Student: The target is a ribonuclease P protein component from Rhizobiaceae: MSEEDNKKPVGRLKSRSQFLVVRNGERRKGPLFLLEVLNRNDVTLIPRIGFTVTKKQGDAVRRNRIRRRLKEAVRLSAKKILKPGHDYVIIAKRDVLFASFEDLCTHFIERVN
The starting binder is an antibody Fv: VH: EVQLVESGGGLVQPDGSLRLSCAVSGYSSSTYLDINWIRQTPGKGLEWVASVGSYGSTDYNPSVKGRITISRDGSKNTFYLQMNSLRAEDTAVYYCAKSAILDGIEFLDVWGQGTLVTVSS VL: DIQLTQSPSSLSASVGDRVTITCRASKSVGNNRSNFLNWYQQKPGRAPKLLIYAASTLQSGVPSRFSGSGSGTDFTLTISSLQPEDFATYYCQQSLLDEFTFGQGTKVEIK
How does it sit?

Tutor: All structures and binding effects here come from computation, not experiment. Numbering is sequential along each chain, with H: marking heavy, L: light, and unprefixed residues belonging to the target. CDR-H2 lies against Arg94, Asp95 and Phe98, while CDR-H3, CDR-L1 and CDR-L3 gather around the strand carrying Arg27 and Lys29. Each trial is compared with the parent sequence, the best design so far.

Student: What does L:S95K do?

Tutor: It ranks far worse. In CDR-L3, the backbone of L:Ser95 hydrogen-bonds to Lys29, whereas the variant has no reliable placement on the target. A long, positive side chain may be hard to fit beside that lysine.

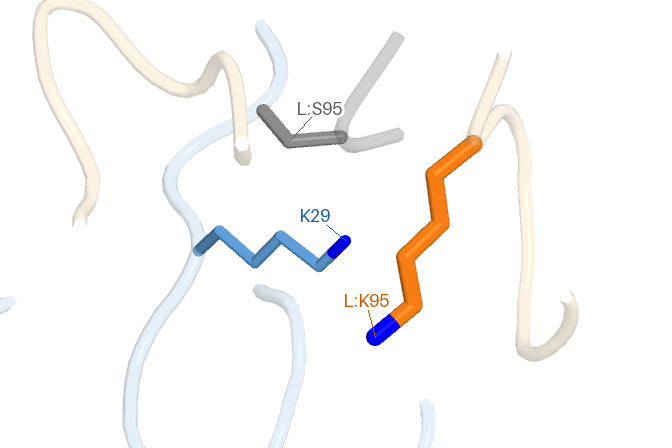
L:S95K beside Lys29, with the old side chain gray, the new one orange and target residues blue. In every panel, a dashed line is a polar contact in that particular model; the discussion ignores those that don't recur across predictions.

Student: And L:F100L, in the same loop?

Tutor: The modelled interface deteriorates sharply. L:Phe100 only grazes Lys29, and leucine makes no lasting contact. So small a change in contacts does not explain the drop.

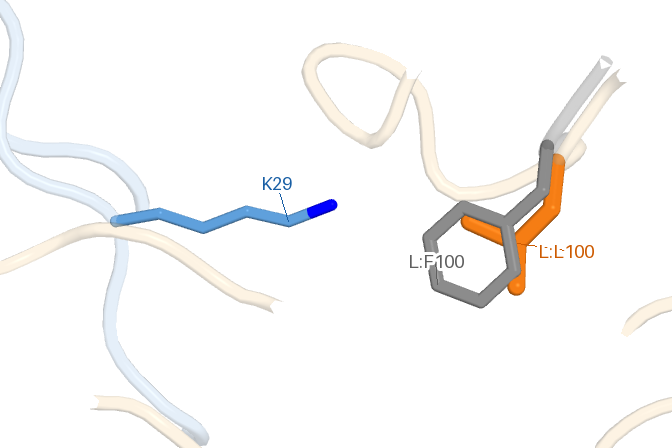
L:F100L with the target's Lys29.

Student: How does H:I101V fare in CDR-H3?

Tutor: It ranks much lower. H:Ile101 rests against Gly30 and Pro31, while valine merely brushes Lys29. One carbon shorter, it probably cannot reach that surface.

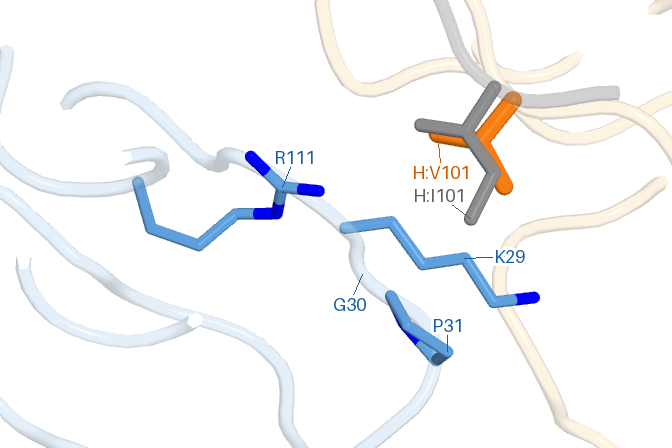
H:I101V near Lys29, Gly30 and Pro31.

Student: What about H:S57K with L:S95R?

Tutor: The pair ranks far worse, and its placement is uncertain. H:Ser57 sits against Arg94, Asp95 and Phe98, hydrogen-bonding to Asp95, and L:Ser95 holds Lys29. Both swaps add bulk and positive charge near basic residues, but their effects cannot be separated.

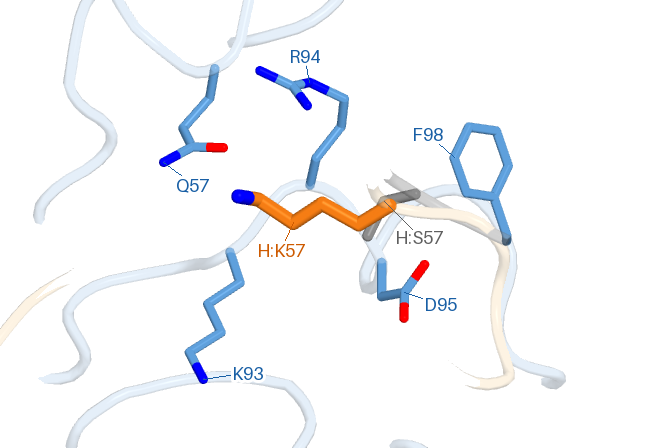
H:S57K near Arg94, Asp95 and Phe98, with the variant laid onto the earlier design's pose.

Student: What happens with L:D98E?

Tutor: It ranks worse. L:Asp98, in CDR-L3, forms salt bridges with Lys29 and Lys93, but glutamate only leans on Lys93. The charge is unchanged, so the extra length probably misplaces the carboxylate.

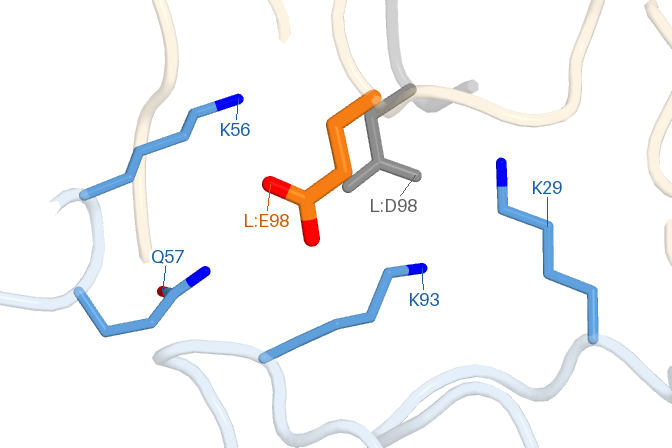
L:D98E with Lys29 and Lys93.

Student: And L:N31S, in CDR-L1?

Tutor: The modelled interface improves, making this the parent sequence. L:Asn31 hydrogen-bonds to the Gly25 backbone, while serine just skims Gly25 and Glu26. H:Ser57 also loses its packing on Phe98, so the contacts do not account for the gain.

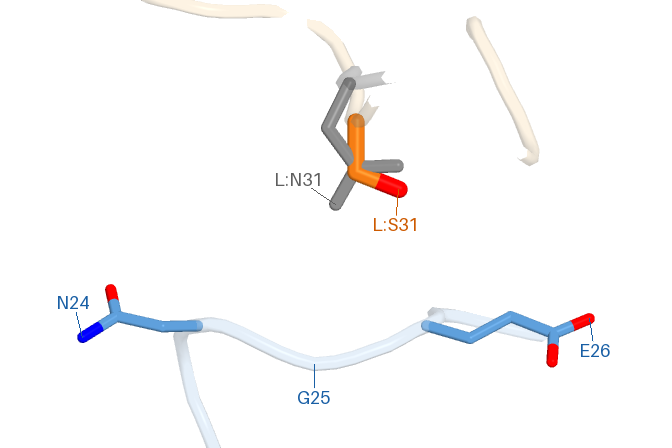
L:N31S beside Gly25 and Glu26.

Student: What comes of L:F100S?

Tutor: The ranking is about level, so the parent sequence stays. The faint touch on Lys29 goes, as does L:Asp98's salt bridge to it. The ring seems dispensable in this background, which leaves leucine's earlier result unexplained.

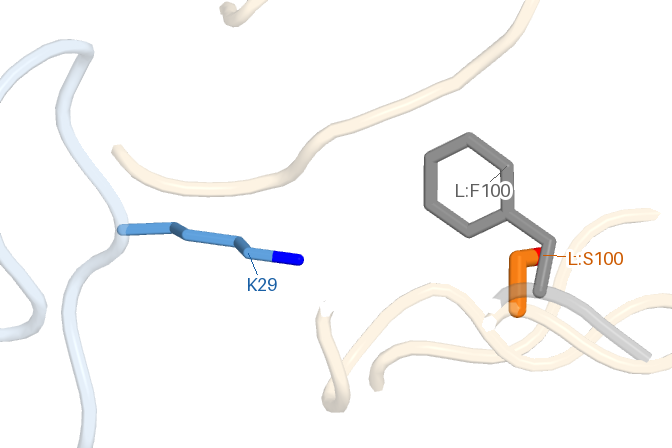
L:F100S near Lys29.

Student: How about L:S34Q, in CDR-L1?

Tutor: It ranks far lower. Serine lightly touches Glu26 and Arg27. Glutamine packs against Glu26, but hydrogen bonds from H:Tyr55 to His107 and from the L:Leu96 backbone to Lys29 disappear. The longer side chain may nudge the whole binder.

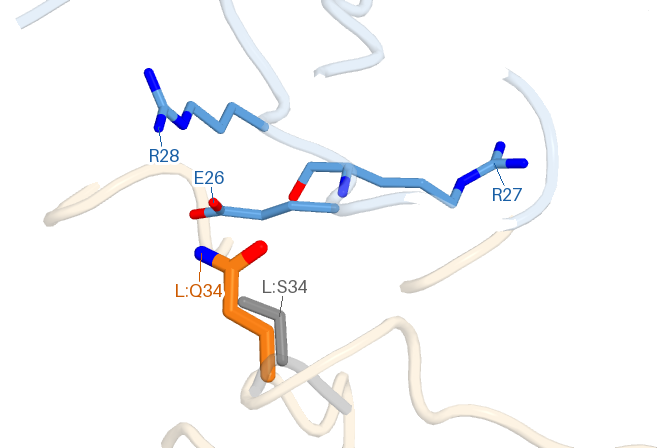
L:S34Q with Glu26, Arg27 and Arg28.

Student: What does L:S95E give?

Tutor: A large deterioration of the modelled interface. Glutamate keeps the backbone bond to Lys29 and adds a salt bridge, but L:Leu96 loses its own bond there, and H:Asp34 comes close to the like-charged Asp95. With lysine also ranking poorly, limited room seems likelier than charge to govern this position.

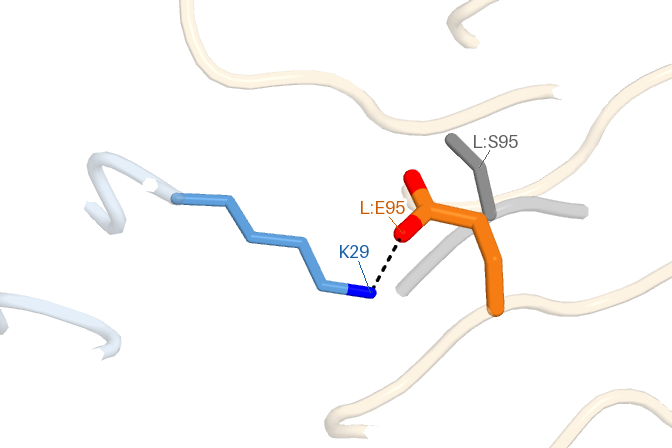
L:S95E beside Lys29.

Student: And H:G104H together with L:S34D?

Tutor: They rank higher, and both enter the parent sequence. In CDR-H3, H:His104 retains glycine's backbone pairing with Lys29, adding packing on Arg28 and hydrogen bonds to Arg111 and Asn113. L:Asp34 turns serine's light touch into packing, a salt bridge and a hydrogen bond to the backbone, all with Arg27. A short acid plausibly suits that arginine, though neither swap can be credited alone.

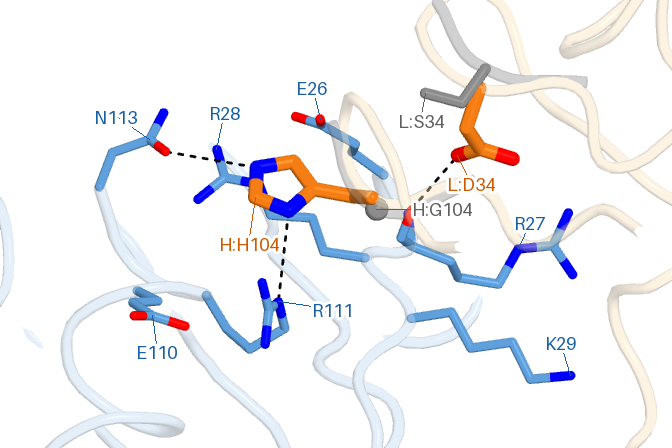
H:G104H and L:S34D with Arg27, Arg28, Lys29, Arg111 and Asn113.

Student: What about H:S57A, in CDR-H2?

Tutor: It ranks much the same and is not kept. Alanine preserves the packing on Arg94, Asp95 and Phe98 and the backbone bond to Asp95. Only the hydroxyl's hydrogen bond goes, so that bond apparently contributes little.

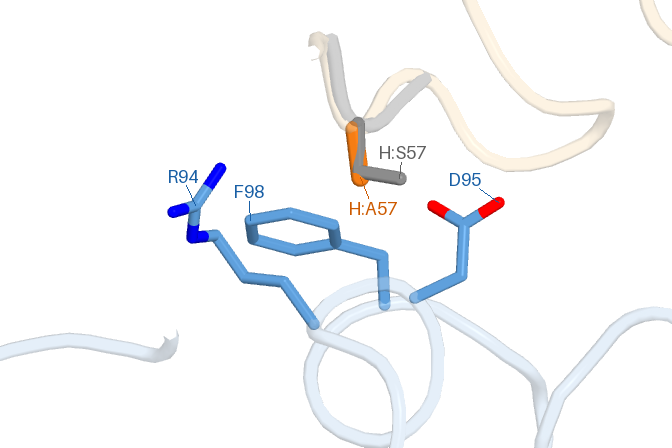
H:S57A against Arg94, Asp95 and Phe98.

Student: How does H:I101F do?

Tutor: It ranks better and joins the parent sequence. Isoleucine by now lies against Lys29, Gly30 and Pro31, and phenylalanine meets the same residues. A broad ring may cover the flat glycine and proline surface more fully, consistent with the smaller valine ranking lower.

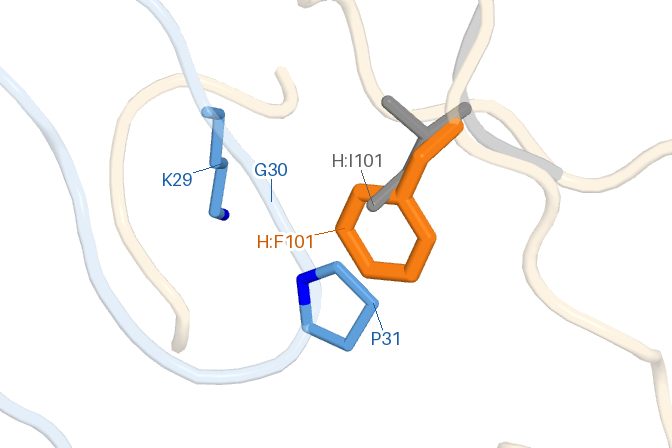
H:I101F against Lys29, Gly30 and Pro31.

Student: And H:H104D?

Tutor: The modelled interface deteriorates badly. Histidine packs against Arg28 and Arg111 and hydrogen-bonds to Arg111 and the Lys29 backbone, but with aspartate no dependable pose emerges. Nearby arginines seem not to guarantee that an acid fits. Since glycine is tolerated, losing the ring may be only part of the cause.

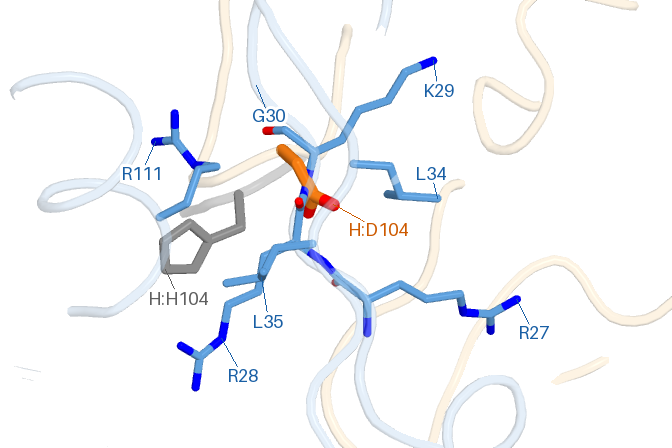
H:H104D near Arg28, Lys29 and Arg111, with the variant laid onto the earlier design's pose.

Student: What does L:D98F do?

Tutor: It ranks lower. Phenylalanine packs against Lys29, Ile91 and Lys93 but gives up both of aspartate's salt bridges, and L:Asp34 loses its bridge to Arg27. Hydrophobic contact apparently cannot replace a well-placed charge between these lysines.

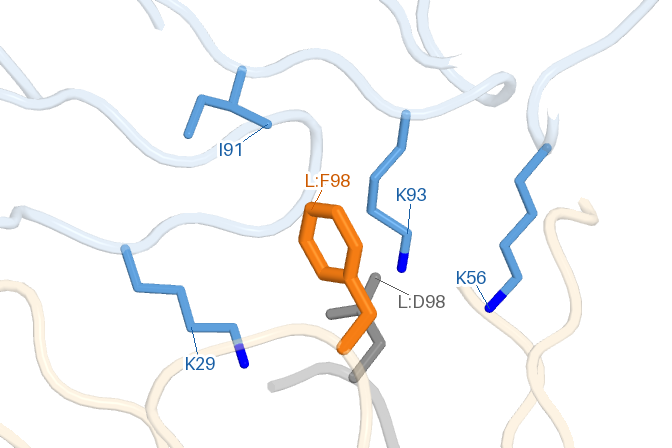
L:D98F with Lys29, Ile91 and Lys93.

Student: What about H:Y55W with L:L96P?

Tutor: Together they rank worse. Tryptophan keeps tyrosine's packing on Leu32, Asp95, Phe98, Ala99 and Asp103 and adds Pro31, but loses the hydrogen bond to His107. Proline gives up leucine's packing on Arg27 and backbone bond to Lys29, only grazing Lys29 and Leu34. Either swap could be responsible.

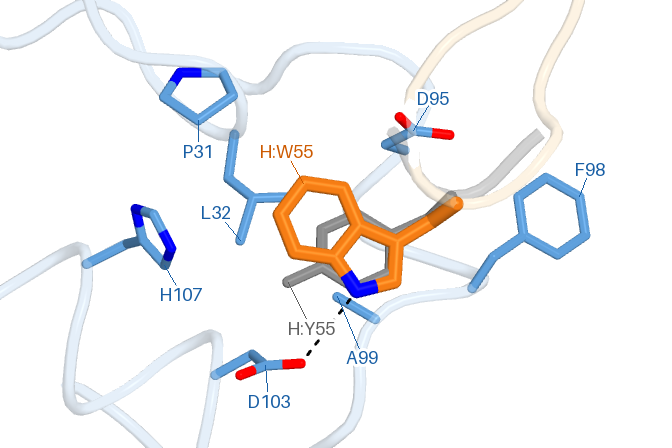
H:Y55W among Pro31, Leu32, Phe98, Asp103 and His107.

Student: And L:F36I, in CDR-L1?

Tutor: The modelled interface deteriorates. The ring lies against Arg27 and Lys29, whereas isoleucine scarcely reaches Arg27. L:Asp34's salt bridge and L:Leu96's packing on that arginine also go, despite gains elsewhere. An aromatic face probably helps hold these long, positive side chains in place.

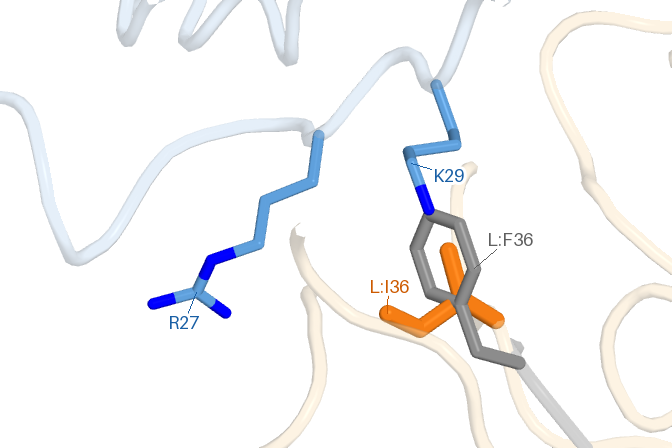
L:F36I with Arg27 and Lys29.

Student: How do H:D103N and L:R33G fare together?

Tutor: The ranking hardly moves, and neither is kept. H:Asp103 has no persistent target contact, nor does its replacement. Glycine removes L:Arg33's packing and salt bridge with Glu26. Meanwhile H:Tyr55 loses contact with the target's Leu32 and Asp103, and H:Tyr32 gains Pro31, Leu32 and Asp95, so losses and gains may offset each other.

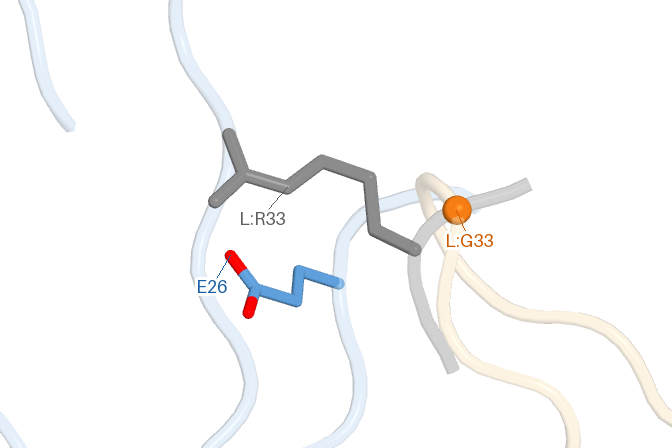
L:R33G beside Glu26.

Student: Which design is best overall?

Tutor: The one carrying L:N31S, L:S34D, H:G104H and H:I101F. It ranks far better than the start, and its predicted interface is confident.
Its sequence is: VH: EVQLVESGGGLVQPDGSLRLSCAVSGYSSSTYLDINWIRQTPGKGLEWVASVGSYGSTDYNPSVKGRITISRDGSKNTFYLQMNSLRAEDTAVYYCAKSAFLDHIEFLDVWGQGTLVTVSS VL: DIQLTQSPSSLSASVGDRVTITCRASKSVGSNRDNFLNWYQQKPGRAPKLLIYAASTLQSGVPSRFSGSGSGTDFTLTISSLQPEDFATYYCQQSLLDEFTFGQGTKVEIK

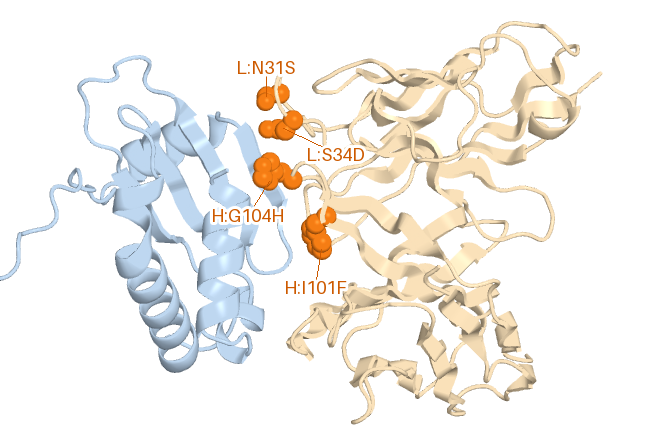
The whole final complex, with the target pale blue, the binder pale orange and side chains that differ from the start as orange spheres.

Student: So what does this target want from a binder?

Tutor: The predictions favor a close fit around Arg27 and Lys29, with backbone hydrogen bonds to Lys29 from H:His104, L:Ser95 and L:Leu96. They favor short acids, L:Asp98 between Lys29 and Lys93 and L:Asp34 at Arg27, although the latter's gain is shared with H:His104. Rings suit H:Phe101 over Gly30 and Pro31, and L:Phe36 against Arg27 and Lys29. Around Asp95 and Phe98, the favored design keeps H:Tyr55, with serine or alanine at H:57. Serine is also preferred to asparagine at L:31.

They disfavor long side chains of either charge at L:95, glutamine at L:34, glutamate or phenylalanine at L:98, aspartate at H:104, leucine at L:100, and smaller side chains at H:101 or L:36. An added salt bridge or extra packing does not ensure a better modelled interface when existing bonds are lost.